Client: The target is a DNA-binding helix-turn-helix protein from Acinetobacter: MSTTATPSPYKFPRRNTYPAAILSELLDGKRITNAQMMDKLNCPHAASVMGHLRNACHWGVLIRDRTKSTYSGLGELTHEKEYWLDGKDIVDLKASDPRVEKFLKANRKS

The starting minibinder is: QSFIRRIQRLAEEADAAGDDRMFQYYYTELIMIRAETDDPESIRLIEAFFDKKGFYEYEDENN

Predicted structure:
Amino acid sequence: MSTTATPSPYKFPRRNTYPAAILSELLDGKRITNAQMMDKLNCPHAASVMGHLRNACHWGVLIRDRTKSTYSGLGELTHEKEYWLDGKDIVDLKASDPRVEKFLKANRKS
Amino acid sequence: QSFIRRIQRLAEEADAAGDDRMFQYYYTELIMIRAETDDPESIRLIEAFFDKKGFYEYEDENN
């Protein structure tokens, strides 16, 4: 744990936006794919919204991803991104930045 | 760029009215434009708007 560093310049997206819904899932320790963003969160343009989270909100340093191979309905091998935050990073964030819990509470209660 | 400014104004009006649904609609438009444009001035204008209106503190920040 870095005890001398200032908090990272993480930006917490405004409530009732797609970036906020996605970040809430990630901070809950969930893994989410582009397909799940579209299906479960009704998020249009999931790749663009993830890019927003990584770049404009500065979460890119912590958001992990991998290319996950899946099969389409036609049996073709396809590639899909899966995203998550490590559980240790989530614990460290909650300990070092009180806005994390405030953000989660606001997004769960809206 | 006048189009970007119009979207930003509509988002600000939705914010002032407490209309979170319409704010999300216009804000998402700006996200897509940001992802698709290579124009440096458009990027700067949109990212400044993100910093100004896209990141709310969920409690008062009076100090």
């Amino acid at each position: 744990m870095s005890t001398t560093a200032t908090p990272s310049p993480y930006k917490f997206p405004r409530r009732n936006t797609y970036p906020a819904a996605i970040l809430s899932e990630l901070l809950d320790g969930k893994r989410i794919t582009n397909a799940q963003m579209m299906d479960k969160l009704n998020c249009p343009h999931a790749a663009s919204v993830m890019g927003h989270l990584r770049n404009a909100c500065h979460w890119g340093v912590l958001i992990r991803d991998r290319t996950k191979s899946t099969y389409s309905g036609l049996g073709e091998l396809t590639h899909e991104k899966e995203y998550w935050l490590d559980g240790k990073d989530i614990v460290d964030l909650k300990a070092s930045d009180p806005r994390v819990e405030k953000f989660l509470k606001a997004n769960r209660k809206s | 760029q006048s189009f970007i400014r119009r979207i930003q104004r509509l988002a600000e009006e939705a914010d002032a009215a407490g209309d979170d649904r319409m704010f999300q609609y216009y804000y998402t438009e700006l996200i897509m434009i940001r992802a698709e444009t290579d124009d440096p001035e458009s990027i700067r204008l949109i990212e400044a708007f993100f910093d100004k209106k896209g990141f709310y503190e969920y409690e008062d920040e009076n100090n």

Consultant: Every structure and outcome here is a prediction, not a laboratory measurement.

Client: What do F23R and E61A do to the binder?

Consultant: Together they are expected to hurt. Phe23, on helix 2, lies against the target's Arg14, whereas arginine hydrogen-bonds to the target's Asn16 backbone. Placing two positive charges close together may be costly. Loop position 61 makes no lasting contact either way, but neither substitution is isolated. The starting design stays the incumbent.

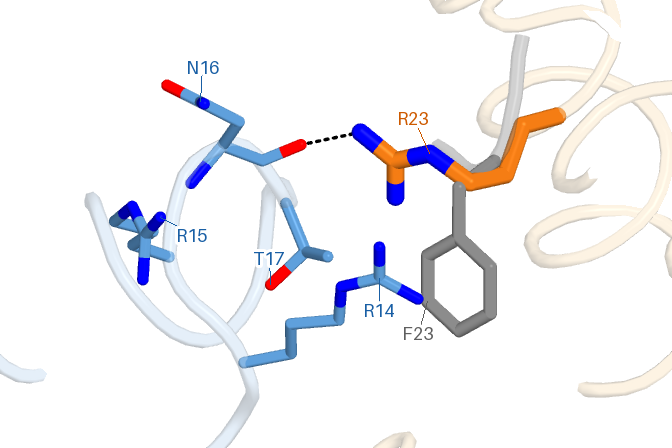
F23R near target residues Arg14 to Thr17, with the old side chain gray, the new one orange and the target's residues blue. Dashes in these pictures mark polar contacts in a single prediction; the text counts only contacts that most of the models share.

Client: What about Y27R with I31R?

Consultant: This mutant is far inferior by the score. On helix 2, Tyr27 hydrogen-bonds to the target's His52, and Ile31 nestles among its Pro19, Ser48, Val49 and His52. With the arginines, the binder cannot be placed reliably; long, charged side chains probably suit this partly nonpolar patch poorly.

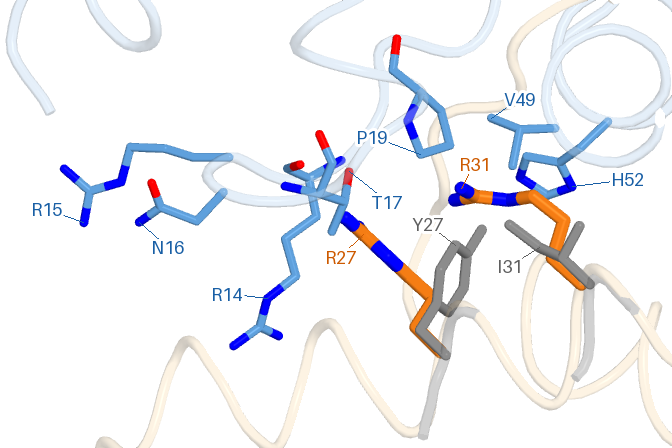
I31R and Y27R laid onto the earlier pose, near target Pro19, Val49 and His52.

Client: And Q24N?

Consultant: Predicted affinity rises, making this the incumbent. From helix 2, Gln24 hydrogen-bonds to the target's backbone at Asn16 and Tyr18. Asparagine, one carbon shorter, keeps the Tyr18 bond and lies along Asn16, Thr17 and Tyr18. A snugger fit may outweigh the lost bond.

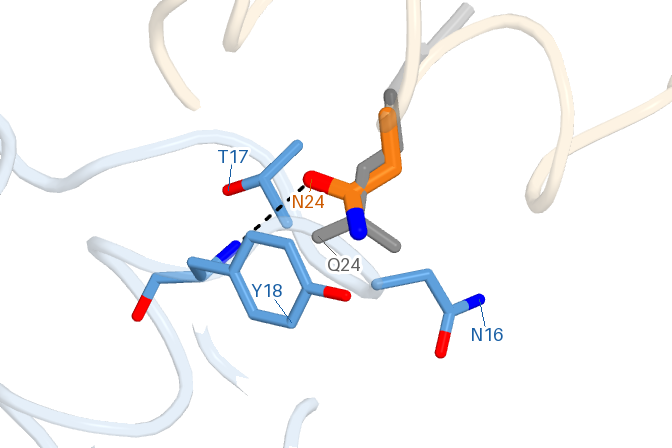
Q24N beside target Asn16, Thr17 and Tyr18.

Client: Building on that, how do N24Y and Y56W fare?

Consultant: They underperform badly in silico, with no dependable binding arrangement. Tyrosine replaces the amide that bonds to the target's backbone, and tryptophan enlarges a loop residue resting on the target's Phe12. Crowding at either site is plausible.

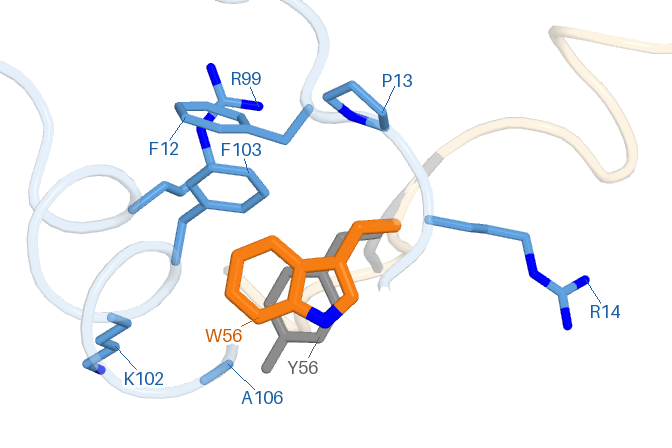
Y56W among target residues including Phe12, Arg14 and Phe103.

Client: Does E57Y matter?

Consultant: The score is essentially level, so the incumbent stands. Glu57, in the binder's C-terminal loop, has no stable partner, and tyrosine only grazes the target's Lys11.

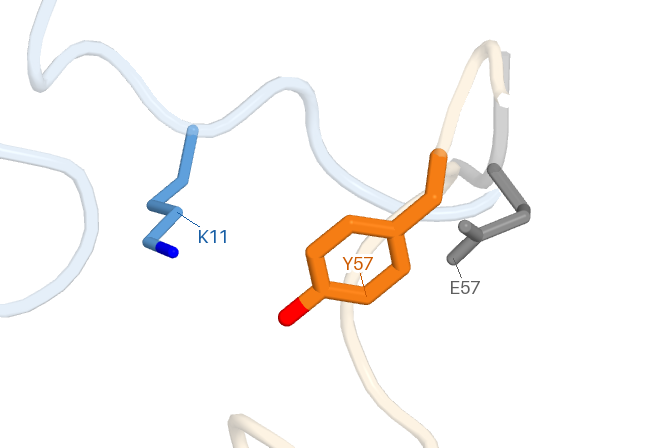
E57Y beside target Lys11.

Client: What happens with N24S and Y56F?

Consultant: Predicted affinity falls. Ser24 hardly reaches the target segment that asparagine grips. Phe56 keeps the backbone bond to the target's Phe12 and adds contact with its Phe103 and Ala106, while binder Phe55 leaves target Cys57. Serine may be too short, though this pair cannot settle that.

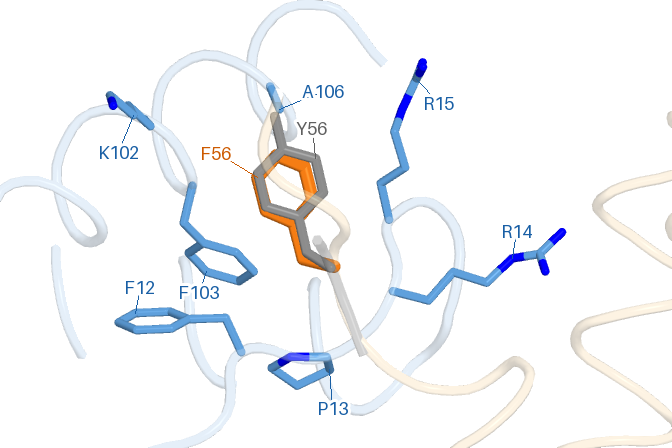
Y56F near target Phe12, Phe103 and Ala106.

Client: How about T28D?

Consultant: It is expected to hurt greatly. Thr28, on helix 2, rests against the target's Tyr18. Aspartate adds a hydrogen bond to the target's His45, but the binder's Asn24 switches its bond from the target's Tyr18 backbone to Asn16. That rearrangement, or partial burial of a charge, may outweigh the new bond.

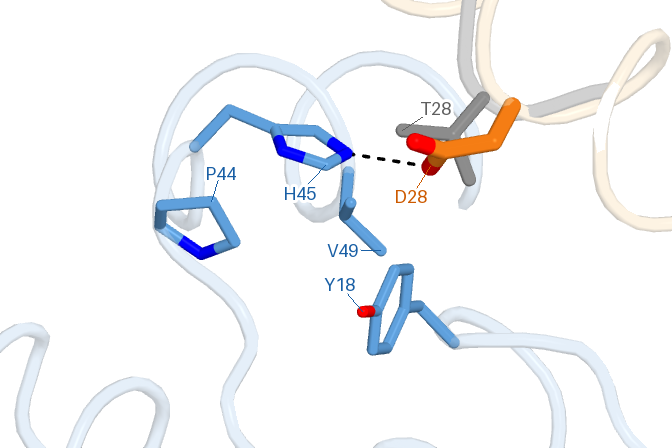
T28D near target Tyr18, Pro44, His45 and Val49.

Client: And N24F?

Consultant: That mutant is inferior by the score. The ring still touches the target's Asn16 to Tyr18 but cannot hydrogen-bond to their backbone. The binder shifts, and its Asp20 loses hold of target Asn16, suggesting that bulk cannot replace a polar fit here.

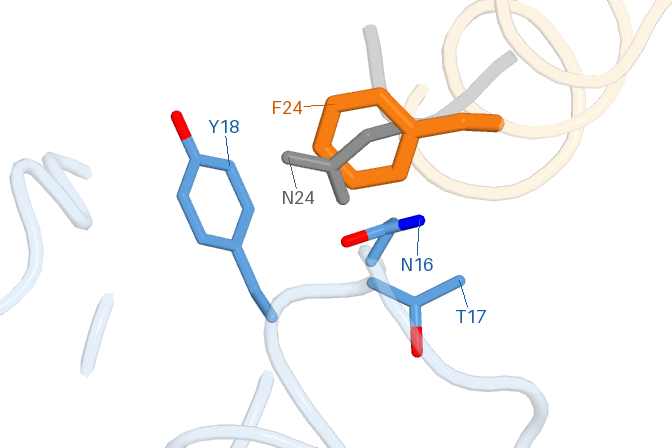
N24F beside target Asn16, Thr17 and Tyr18.

Client: Suppose N24S is paired with Y27A?

Consultant: Predicted affinity falls steeply. Ser24 gives up the bond to the target's Tyr18 backbone, and Ala27 has neither ring nor hydroxyl to offer the target's His52. Helix 2 apparently loses anchors on neighboring turns.

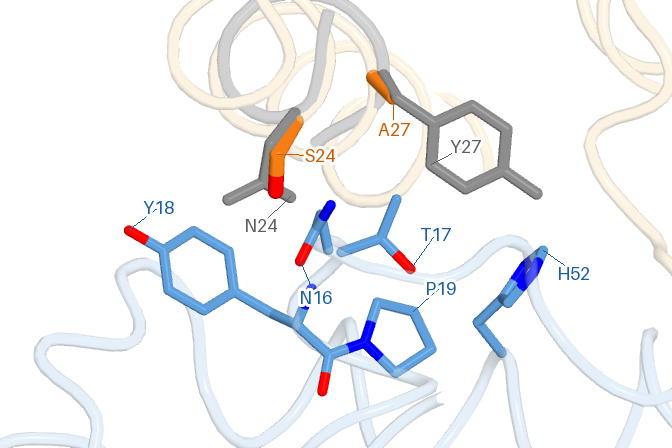
N24S and Y27A near target Asn16, Tyr18 and His52.

Client: What of M32Q with Y58V?

Consultant: They roughly tie with the incumbent, which stays. Met32, on helix 2, touches the target's His45; glutamine adds hydrogen bonds there and to target Ser48. In the loop, Tyr58 meets the target's Phe12, Lys102 and Phe103, but valine reaches only Phe103. Gain and loss may cancel, or both may be small.

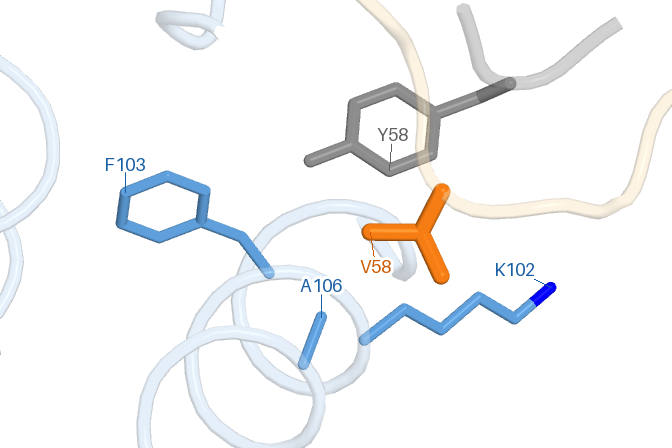
Y58V near target Lys102, Phe103 and Ala106, with the old binder laid onto the new pose.

Client: And Y27A alone?

Consultant: It underperforms in silico, presumably because the packing and hydrogen bond with target His52 disappear. The drop is smaller than with N24S included, implying that serine carries its own cost.

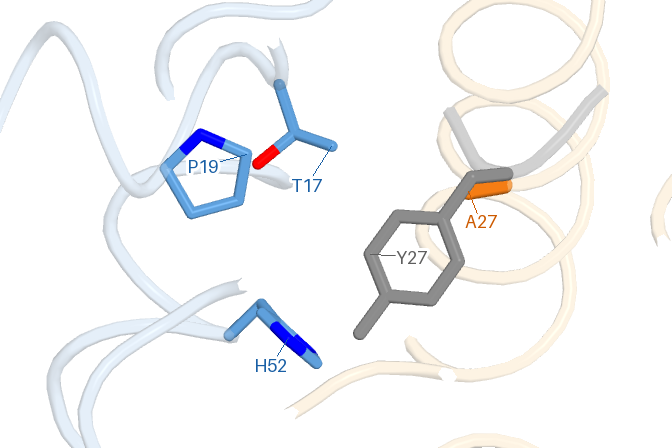
Y27A near target Thr17, Pro19 and His52.

Client: What does G54S do?

Consultant: This substitution is expected to hurt. Gly54, just past helix 3, pairs its backbone with that of the target's Arg14, while serine merely brushes target Phe12 and Arg14. Glycine allows unusual backbone angles, which this bond may require.

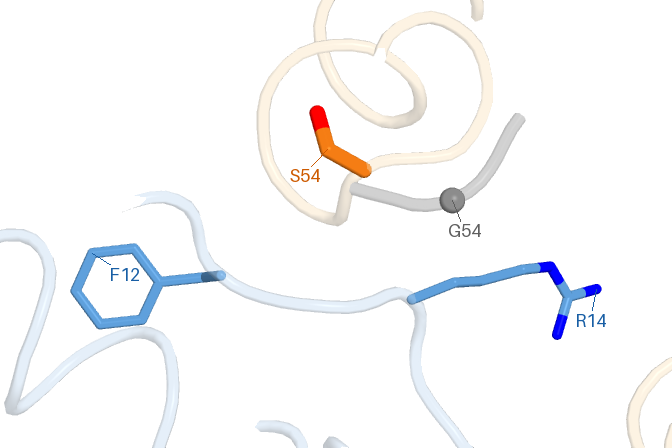
G54S beside target Phe12 and Arg14.

Client: How do Y27E and F50L compare?

Consultant: They are inferior by the score. Glu27 loses the target's His52 and only skims its Thr17 and Pro19. On helix 3, Phe50 spans target His52 and Ala56, whereas leucine keeps just His52. Losing either aromatic ring could be responsible.

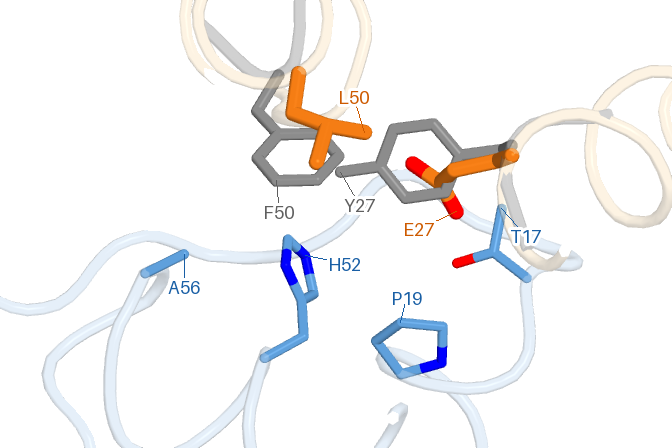
Y27E and F50L near target Thr17, Pro19, His52 and Ala56.

Client: What about M32A with D60L?

Consultant: This mutant outperforms the incumbent by a wide margin in silico and replaces it. Ala32 still touches the target's His45. Where Asp60 has no steady partner, leucine lies against the target's Arg99, and binder Glu59 gains a backbone hydrogen bond to target Lys102. A better-seated tail is a plausible reason, but neither substitution can be credited alone.

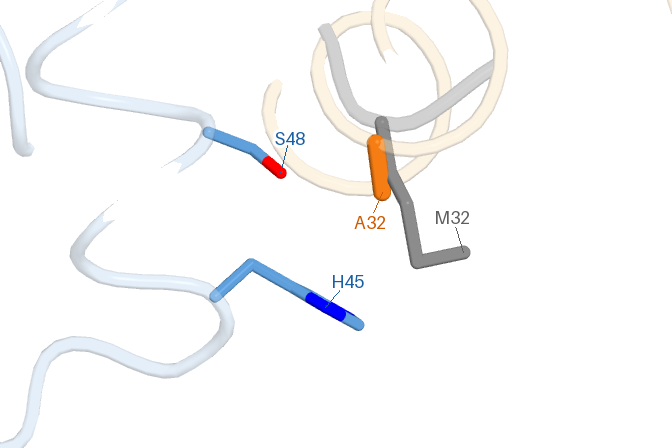
M32A beside target His45 and Ser48.

Client: From there, what do T28I and F50Q do?

Consultant: Predicted affinity falls sharply. Ile28 extends beyond the target's Tyr18 to its Pro44 and His45, but Gln50 loses target Ala56, and binder Tyr27 stops packing against target His52. Weaker aromatic cover there, or crowding at position 28, could explain it.

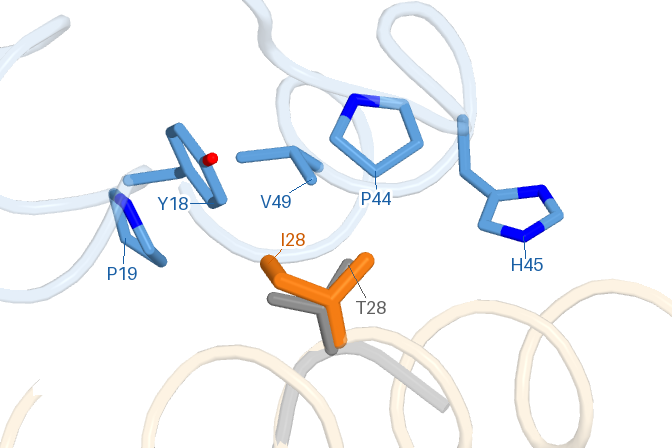
T28I near target Tyr18, Pro44 and His45.

Client: And K53L?

Consultant: It underperforms in silico. Lysine and leucine at this helix 3 position both make a backbone hydrogen bond to the target's Arg14, and binder Tyr27 even gains contact with target Thr17 and Pro19. The contacts do not explain the decline.

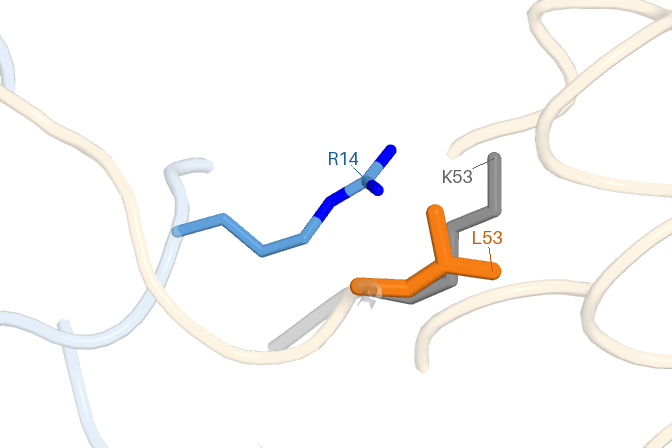
K53L beside target Arg14.

Client: Which design comes out best overall?

Consultant: The one carrying Q24N, M32A and D60L, which is far superior to the start by the score and has a confidently predicted interface: QSFIRRIQRLAEEADAAGDDRMFNYYYTELIAIRAETDDPESIRLIEAFFDKKGFYEYELENN

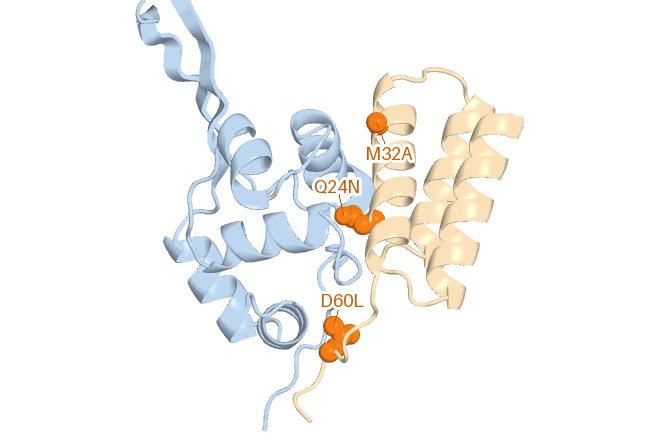
The final complex, with the target pale blue, the binder pale orange and the Q24N, M32A and D60L side chains as orange spheres.

Client: So what does this target want from a binder?

Consultant: On helix 2, the predictions favor a compact amide at 24 for the target's Tyr18 backbone, tyrosine at 27 for its His52, and threonine over aspartate at 28. Nonpolar Ile31 and aromatic Phe23 and Phe50 also appear worth keeping, though that evidence comes from paired substitutions. Binder Asp15 and Asp20, never varied, meet target Arg14 and Asn16 respectively.

In the binder's loop, they favor Gly54 for backbone pairing with target Arg14, and nonpolar Leu60 against target Arg99, in combination with small Ala32 on helix 2. They disfavor aromatic rings or serine at 24, arginines at 27 and 31 together, and leucine in place of Lys53. An added contact is no guarantee of higher predicted affinity, especially when an existing bond to the target's backbone is lost.